# Mutating a minibinder against a SnoaL-like protein

The target is a SnoaL-like domain-containing protein from Helotiales.

Target sequence: MAKSKTSEEVSVLAAIQSFSDAIKENSAESLRSLTLSSGSCTRTGINPSSHVNISQAELVGYISDAAKYGDIEGRFDPDEALVKVDGDLAMVWTAWTSFKAGEMTHKGRIVFVLAKSKDDGKWLIVSMPITWSPFE

Starting binder sequence: SIAGRRFRNAEEIEAFIEELKARMSRLNDQMEEVLERPGDNANREYRRLLRRFNRVGEMFDEAKELLAAA

Predicted starting complex, target first:
Amino acid sequence: MAKSKTSEEVSVLAAIQSFSDAIKENSAESLRSLTLSSGSCTRTGINPSSHVNISQAELVGYISDAAKYGDIEGRFDPDEALVKVDGDLAMVWTAWTSFKAGEMTHKGRIVFVLAKSKDDGKWLIVSMPITWSPFE
Amino acid sequence: SIAGRRFRNAEEIEAFIEELKARMSRLNDQMEEVLERPGDNANREYRRLLRRFNRVGEMFDEAKELLAAA
């Protein structure tokens, strides 16, 4: 028997699914509502000395512009994702696959760090470091 | 005009939009290439390319507005 997810684990995974949906829908408004604009994301390259650190606001701008010349998507499997929740802090460790115009461009591992807003109880993505594996 | 370009009709604006898409694709390839290079300045180079990428995206938005008004 697989373990049941708690209601908070389900809510955290729903926030990640909403982020994936917002990319596919090319909804900058939704992406901004799901992310802390000053939060950071680190994109790793094949060479570790090539790491790049940008804000989540910069990532949202990149996503919005990238969608202008081809549909983009990011996918994960919520049943294979590792979710940890402790109070108002959560983490999701998952494989993540990126697509451009229906073709896989990258696959890798992403860590989403989330914080629960005390004002409205919504889970907000505050950090999302990612590594890439070349698709070849 | 957009970036010094003037357009006579909707067809010219549409051609420019396709040119902008191709520029964005090339800039994105250069950004990904930065992640494959050895060196200490990857973050600076990536951000420089990202700013150019975003500027082309702004031109795309302006061209779309011009097309809608044509």

All structures and effects on binding are computed predictions, not measurements.

## Step 1

With N28I, E32Q and N54L, predicted binding deteriorates sharply versus the starting design, which remains the baseline. Originally, binder Asn28 hydrogen-bonds to target Tyr62, while binder Glu32 forms a salt bridge with target Arg43 and a hydrogen bond with target His106. The variant cannot be placed reliably on the target. Isoleucine's inability to form a side-chain hydrogen bond may contribute.

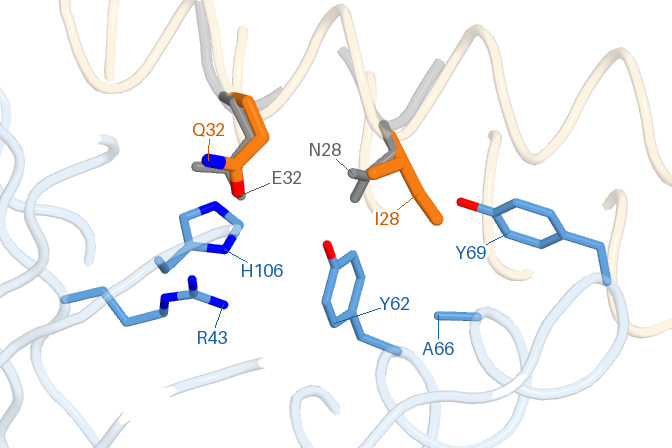
E32Q and N28I, with old side chains in gray, new ones in orange, and target residues including Arg43, Tyr62 and His106 in blue. These views use one predicted model apiece and draw its polar contacts as dashes; a bond that most other predictions lack is treated as absent in the text.

## Step 2

The affinity of the K21R, S25T, L35F, F53L variant is estimated to be far below the baseline's. Binder Lys21, Ser25 and Phe53 all rest against target Tyr69, and binder Leu35 against target Arg43 and Val52. The new contacts are uncertain, but even conservative mutations may be costly when they disturb both patches together.

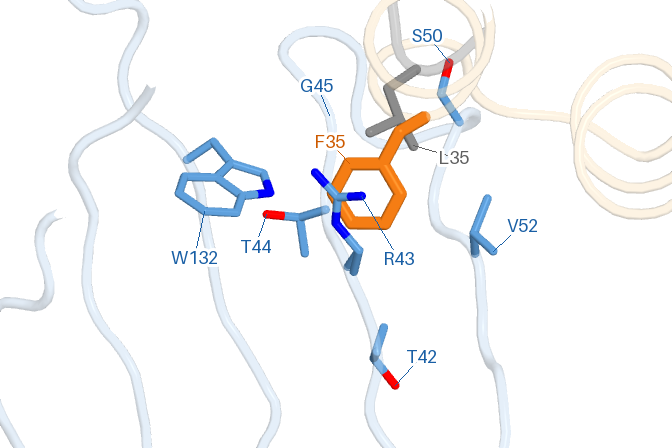
L35F overlaid on the baseline pose, near target Arg43, Ser50 and Val52.

## Step 3

The P38G, A42P, N43Q, N54F variant is predicted to bind more strongly and becomes the baseline. In the binder's second helix, Phe54 lies against target Glu58, Gly61 and Tyr62, where asparagine made little contact, and binder Pro42 meets target Ser50. Binder Gln43 keeps the hydrogen bond to the backbone of target Asn53 and adds packing against target Val52.

Binder Gly38, in the loop, stays peripheral, and binder Arg37 loses its backbone hydrogen bond to target Ser50. Added packing may explain the gain, but no mutation can be credited alone.

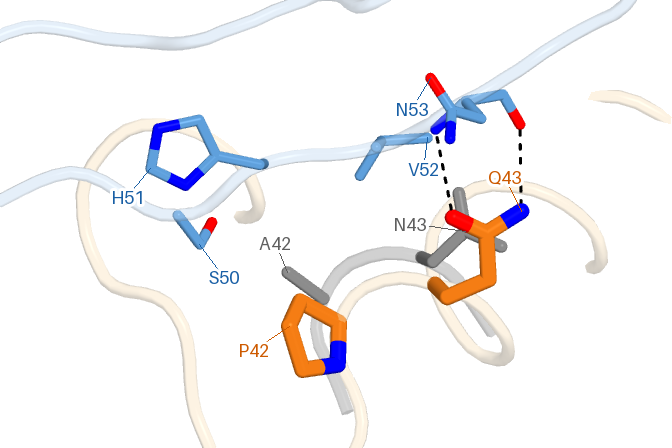
N43Q and A42P beside target Ser50, His51, Val52 and Asn53.

## Step 4

Here K21W, G57Q and F60R are evaluated, and the result is predicted to be a much looser binder. In the baseline, binder Lys21 touches target Tyr69, while the binder's Gly57 backbone and Phe60 ring engage target Lys68. No dependable complex emerges, though an arginine beside that lysine could plausibly repel it.

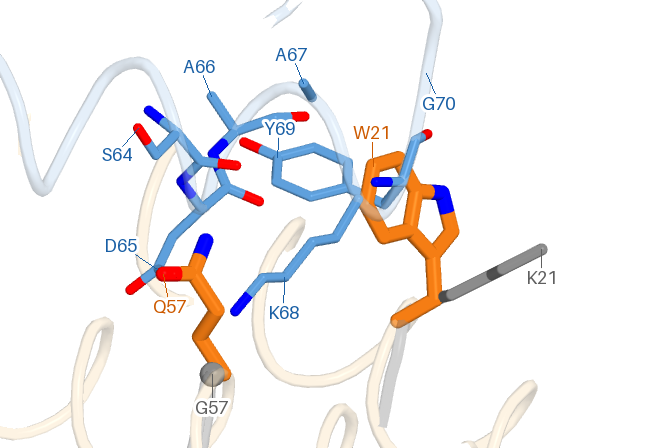
K21W and G57Q overlaid on the baseline pose, near target Asp65, Lys68 and Tyr69.

## Step 5

For V34F, P42V, R47H and L50Y, the model predicts severely impaired binding. Binder His47 still hydrogen-bonds to the backbone of target Asn53 but lacks arginine's salt bridge to target Glu58. Binder Tyr50 gains a hydrogen bond to that glutamate's backbone, while binder Phe34 and Val42 make little or no contact. The lost charge pair may outweigh the new bond.

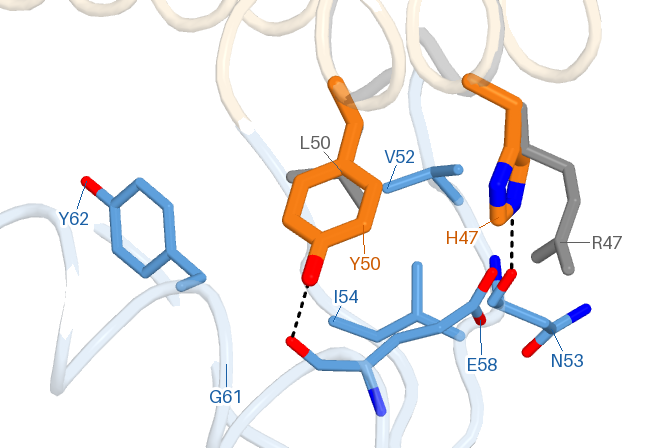
L50Y and R47H with target Asn53, Ile54, Glu58 and Tyr62.

## Step 6

Against the target, S25W, F60E and D61E are expected to make a much worse binder. Binder Glu60 and Glu61 both form salt bridges with target Lys68, but binder Gly57 loses its backbone hydrogen bond to it. Binder Trp25 meets target Lys100, whereas serine met target Tyr69. Extra charge pairing apparently cannot offset these rearrangements.

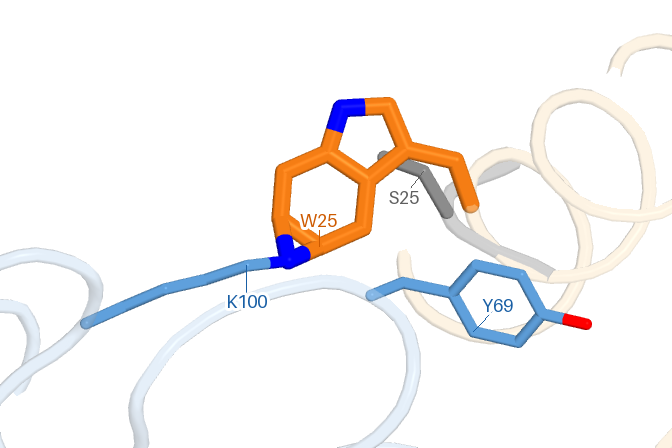
S25W with target Tyr69 and Lys100.

## Step 7

With L35Q, L50Y, F54L and F60W, computed binding falls far below the baseline. Binder Leu35, which packs against target Arg43 and Val52, turns polar, and binder positions 50 and 54 change size beside target Tyr62. The model finds no convincing arrangement, so disrupted hydrophobic packing is only an inference.

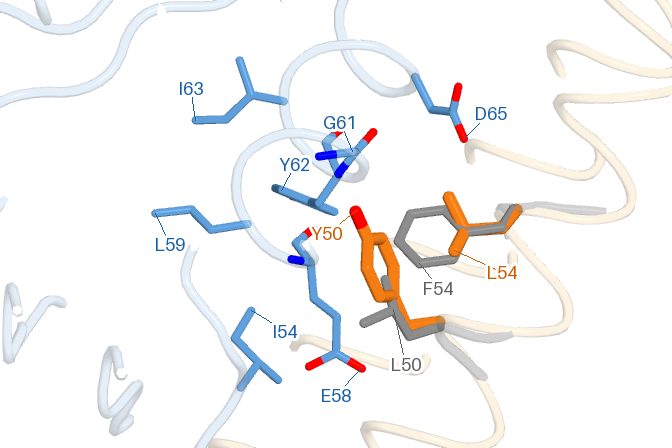
L50Y and F54L overlaid on the baseline pose, near target Glu58, Gly61 and Tyr62.

## Step 8

The S25T, N28W, Q43N variant's affinity is estimated to be much lower than the baseline's. Its contacts cannot be assigned. Binder Asn43 was already accommodated in the starting design, so suspicion falls more on the other mutations, particularly the bulky tryptophan replacing binder Asn28 against target Tyr62.

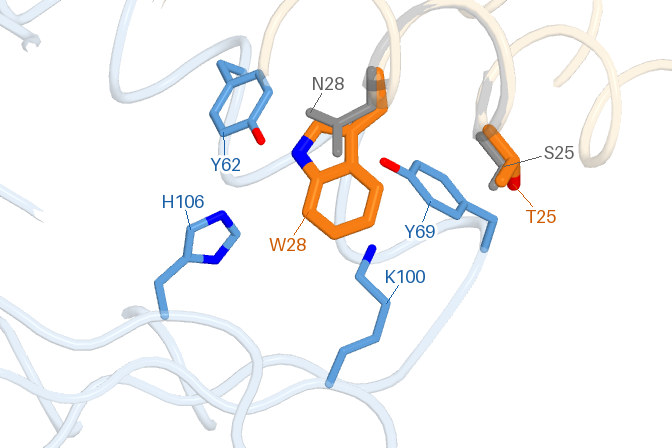
N28W and S25T overlaid on the baseline pose, near target Tyr62 and Tyr69.

## Step 9

The L35A, Q43M, R47E variant is expected to bind far less strongly. It has no well-defined placement, and each mutation is a plausible cause. Alanine shortens the side chain facing target Val52, methionine lacks the amide that bonds to the backbone of target Asn53, and glutamate puts a like charge opposite target Glu58.

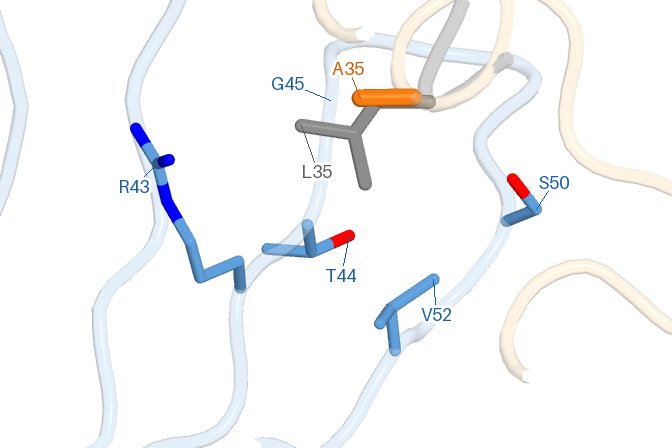
L35A overlaid on the baseline pose, near target Arg43, Ser50 and Val52.

## Step 10

The mutations under evaluation are E36D, G38K, R47A and F53I, and the modelled binder is much looser. Binder positions 36 and 38 only graze the target in the baseline. Likelier causes, although the new geometry is unresolved, are removing the charge paired with target Glu58 and the ring lying across target Tyr62, Asp65, Ala66 and Tyr69.

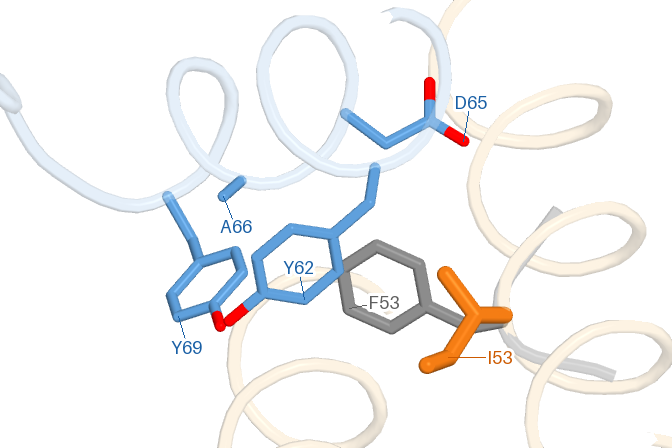
F53I overlaid on the baseline pose, near target Tyr62, Asp65, Ala66 and Tyr69.

## Step 11

The prediction for E32R, R47L and F54Y is greatly impaired binding. The mutations reverse the charge facing target His106, remove the partner of target Glu58, and add a hydroxyl to the ring beside target Gly61. Without a trustworthy structure or separate variants, their effects cannot be disentangled.

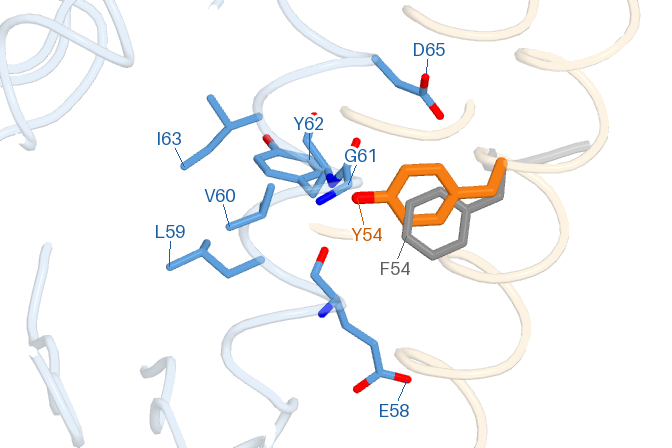
F54Y overlaid on the baseline pose, near target Glu58, Gly61 and Tyr62.

## Step 12

Together, S25D, M31F, E36H and Q43I make for a far worse predicted binder. Its position on the target is unclear. Isoleucine cannot reproduce the hydrogen bond from binder Gln43 to the target backbone, and phenylalanine may crowd target Tyr62, where the flexible binder Met31 normally rests.

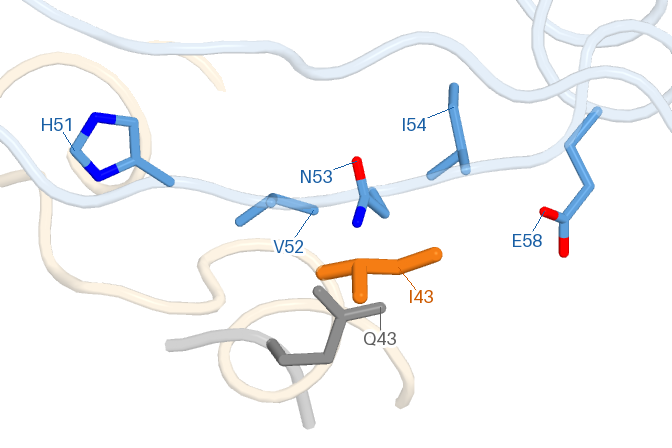
Q43I overlaid on the baseline pose, near target Val52, Asn53 and Ile54.

## Step 13

With N28M, L35V, Y46I and F60Y, modelled binding deteriorates steeply. In the baseline, binder Tyr46 hydrogen-bonds to target Arg43 and covers target Val52 and Ile54. Isoleucine offers neither ring nor hydroxyl, and binder Met28 lacks the amide that bonds to target Tyr62. These losses may explain why no clear binding mode appears.

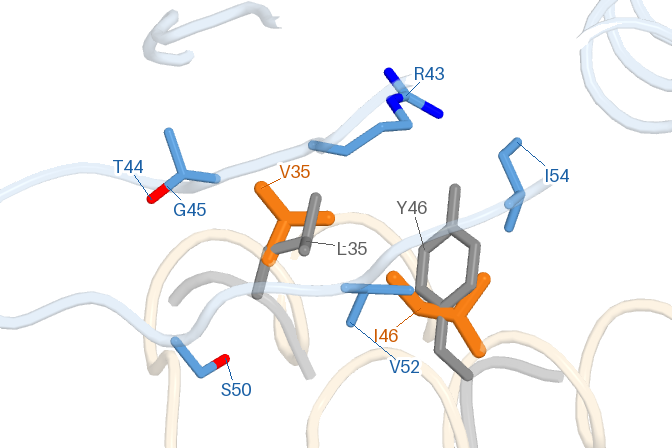
L35V and Y46I overlaid on the baseline pose, near target Arg43, Val52 and Ile54.

## Step 14

The E32D, E36D, P42A, F54S variant's affinity is estimated to be close to the baseline's, and the mutations are not kept. Binder Asp32 preserves the hydrogen bond to target His106, and binder Asp36 remains marginal. Binder Ala42 and Ser54 give up packing gained in step 3, while binder Gly39 gains a backbone hydrogen bond to target Ser50. Binder Pro42 and Phe54 therefore seem dispensable, at least in this combination.

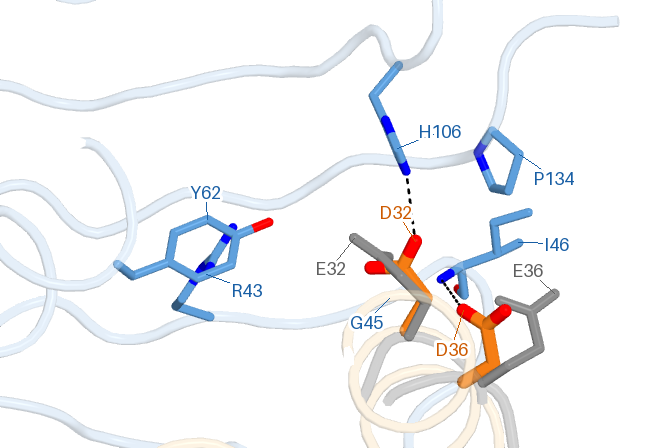
E32D and E36D with target Arg43, Ile46 and His106.

## Step 15

The M24K, E32L, Q43I variant is predicted to bind much more weakly. Binder Met24 nestles against target Lys68 and Tyr69, where a lysine could meet repulsion. The other mutations remove side chains that hydrogen-bond to target His106 and Asn53. These explanations rest on the baseline, since the variant does not dock reliably.

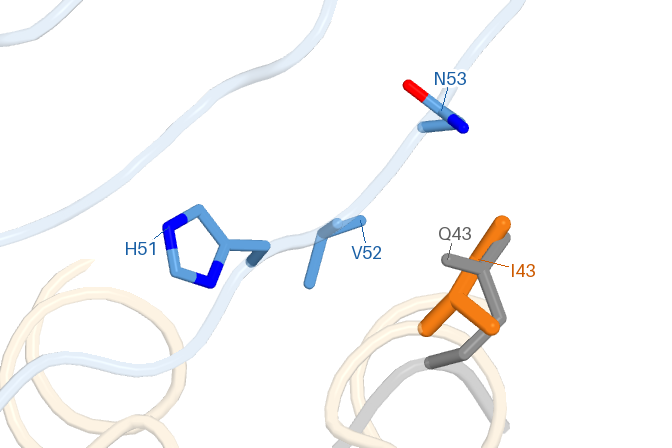
Q43I overlaid on the baseline pose, near target His51, Val52 and Asn53.

## Step 16

Next Y46E, F53H and F60Q are evaluated, giving what is expected to be a far looser binder. The original aromatic side chains cover the target's strand at Val52 and Ile54 and its helix from Tyr62 to Tyr69. More polar replacements presumably cover these surfaces poorly, although the model leaves their contacts undetermined.

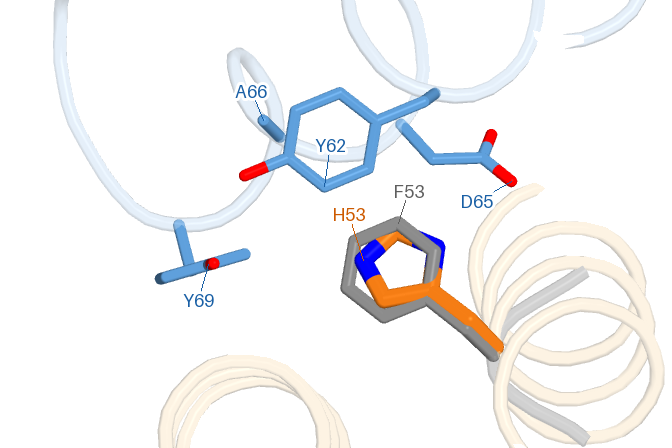
F53H overlaid on the baseline pose, near target Tyr62, Asp65, Ala66 and Tyr69.

## Step 17

For S25K, E36Y and R47K, the model predicts improved binding, and this variant becomes the baseline. Binder Lys47 gives up arginine's hydrogen bond to the backbone of target Asn53, but keeps the salt bridge with target Glu58 and also packs against it. Binder Gln43 gains packing against target Asn53.

Binder Lys25 maintains contact with target Tyr69, while binder Tyr36 only brushes target Ile46 and Asn47. A closer fit around binder positions 43 and 47 may be responsible, but no mutation is tested alone.

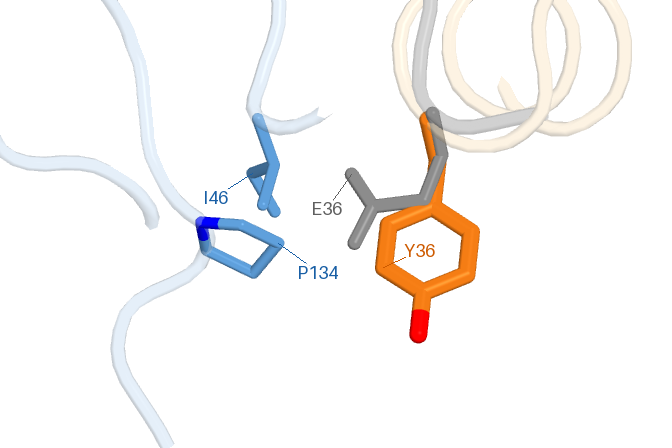
E36Y with target Ile46 and Pro134.

## Step 18

Against the target, L35I, F53H and G57P make for a much worse binder in the prediction. Binder Ile35 still packs against target Arg43 and Val52, but the backbone hydrogen bond to target Ser50 disappears. Binder Pro57 meets target Asp65 and lacks glycine's backbone bond to target Lys68. Binder His53 and Lys25 both lose target Tyr69, suggesting a poorer seat along the target helix.

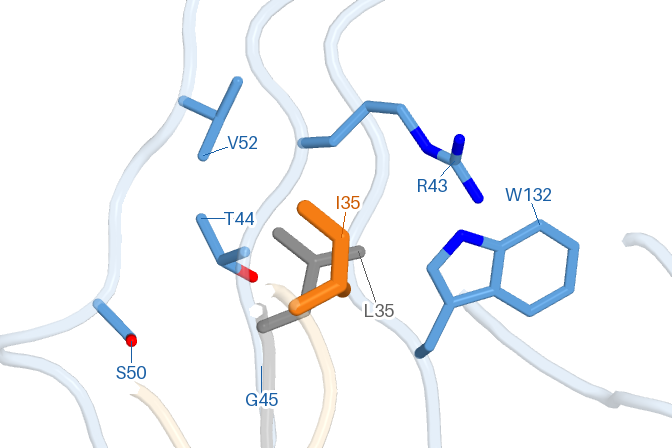
L35I with target Arg43, Thr44, Ser50 and Val52.

## Step 19

With R37A, Y46A and L50K, predicted binding drops far below the baseline. Binder Arg37 has no persistent contact to lose. More likely, removing binder Tyr46 uncovers target Val52 and Ile54, and lysine disrupts the packing of binder Leu50 against target Glu58 and Tyr62. No reliable complex is available to confirm this.

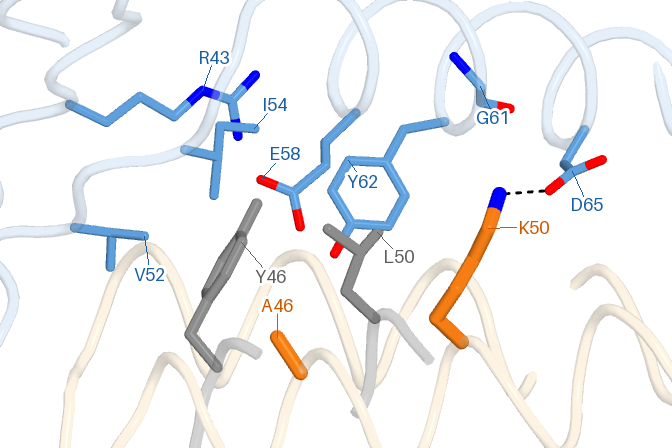
L50K and Y46A overlaid on the baseline pose, near target Arg43, Ile54, Glu58 and Tyr62.

## The final design

The best design is the step 17 variant, predicted to bind far better than the start through a confidently modelled interface. It carries P38G, A42P, N43Q and N54F from step 3, plus S25K, E36Y and R47K.

Final sequence: SIAGRRFRNAEEIEAFIEELKARMKRLNDQMEEVLYRGGDNPQREYKRLLRRFFRVGEMFDEAKELLAAA

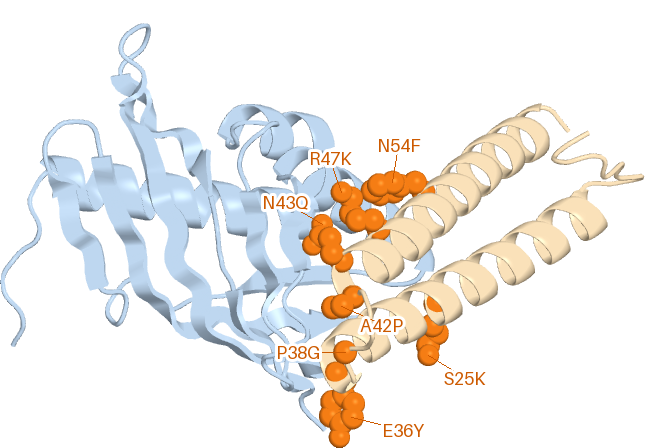
The final complex, with the target in pale blue, the binder in pale orange, and side chains that differ from the start as orange spheres.

## What this target wants from a binder

Along the target helix, the predictions favor aromatic and aliphatic packing around Tyr62 and Tyr69. Binder Phe53 spans both rings, supported by binder Met24, Met31, Leu50, Lys21 and Lys25, while the small amide of binder Asn28 supplies a hydrogen bond. Target Lys68 is met by the binder's Gly57 backbone, Phe60 ring and Asp61 carboxylate.

On the target's strands, the predictions favor binder Leu35 and Tyr46 against target Arg43 and Val52, with an amide at binder position 43 reaching the backbone of target Asn53. They also favor a positive charge at binder position 47 for target Glu58, and an acidic side chain at binder position 32 for target His106. Binder positions 36, 42 and 54 appear more permissive.

Designs fare poorly in the predictions when they replace binder Leu35, Tyr46, Leu50 or Phe53, remove the charge at position 47, or put hydrophobic side chains at the hydrogen-bonding positions 28, 32 and 43. Because every step changes several residues, these preferences are inferred from combinations of mutations.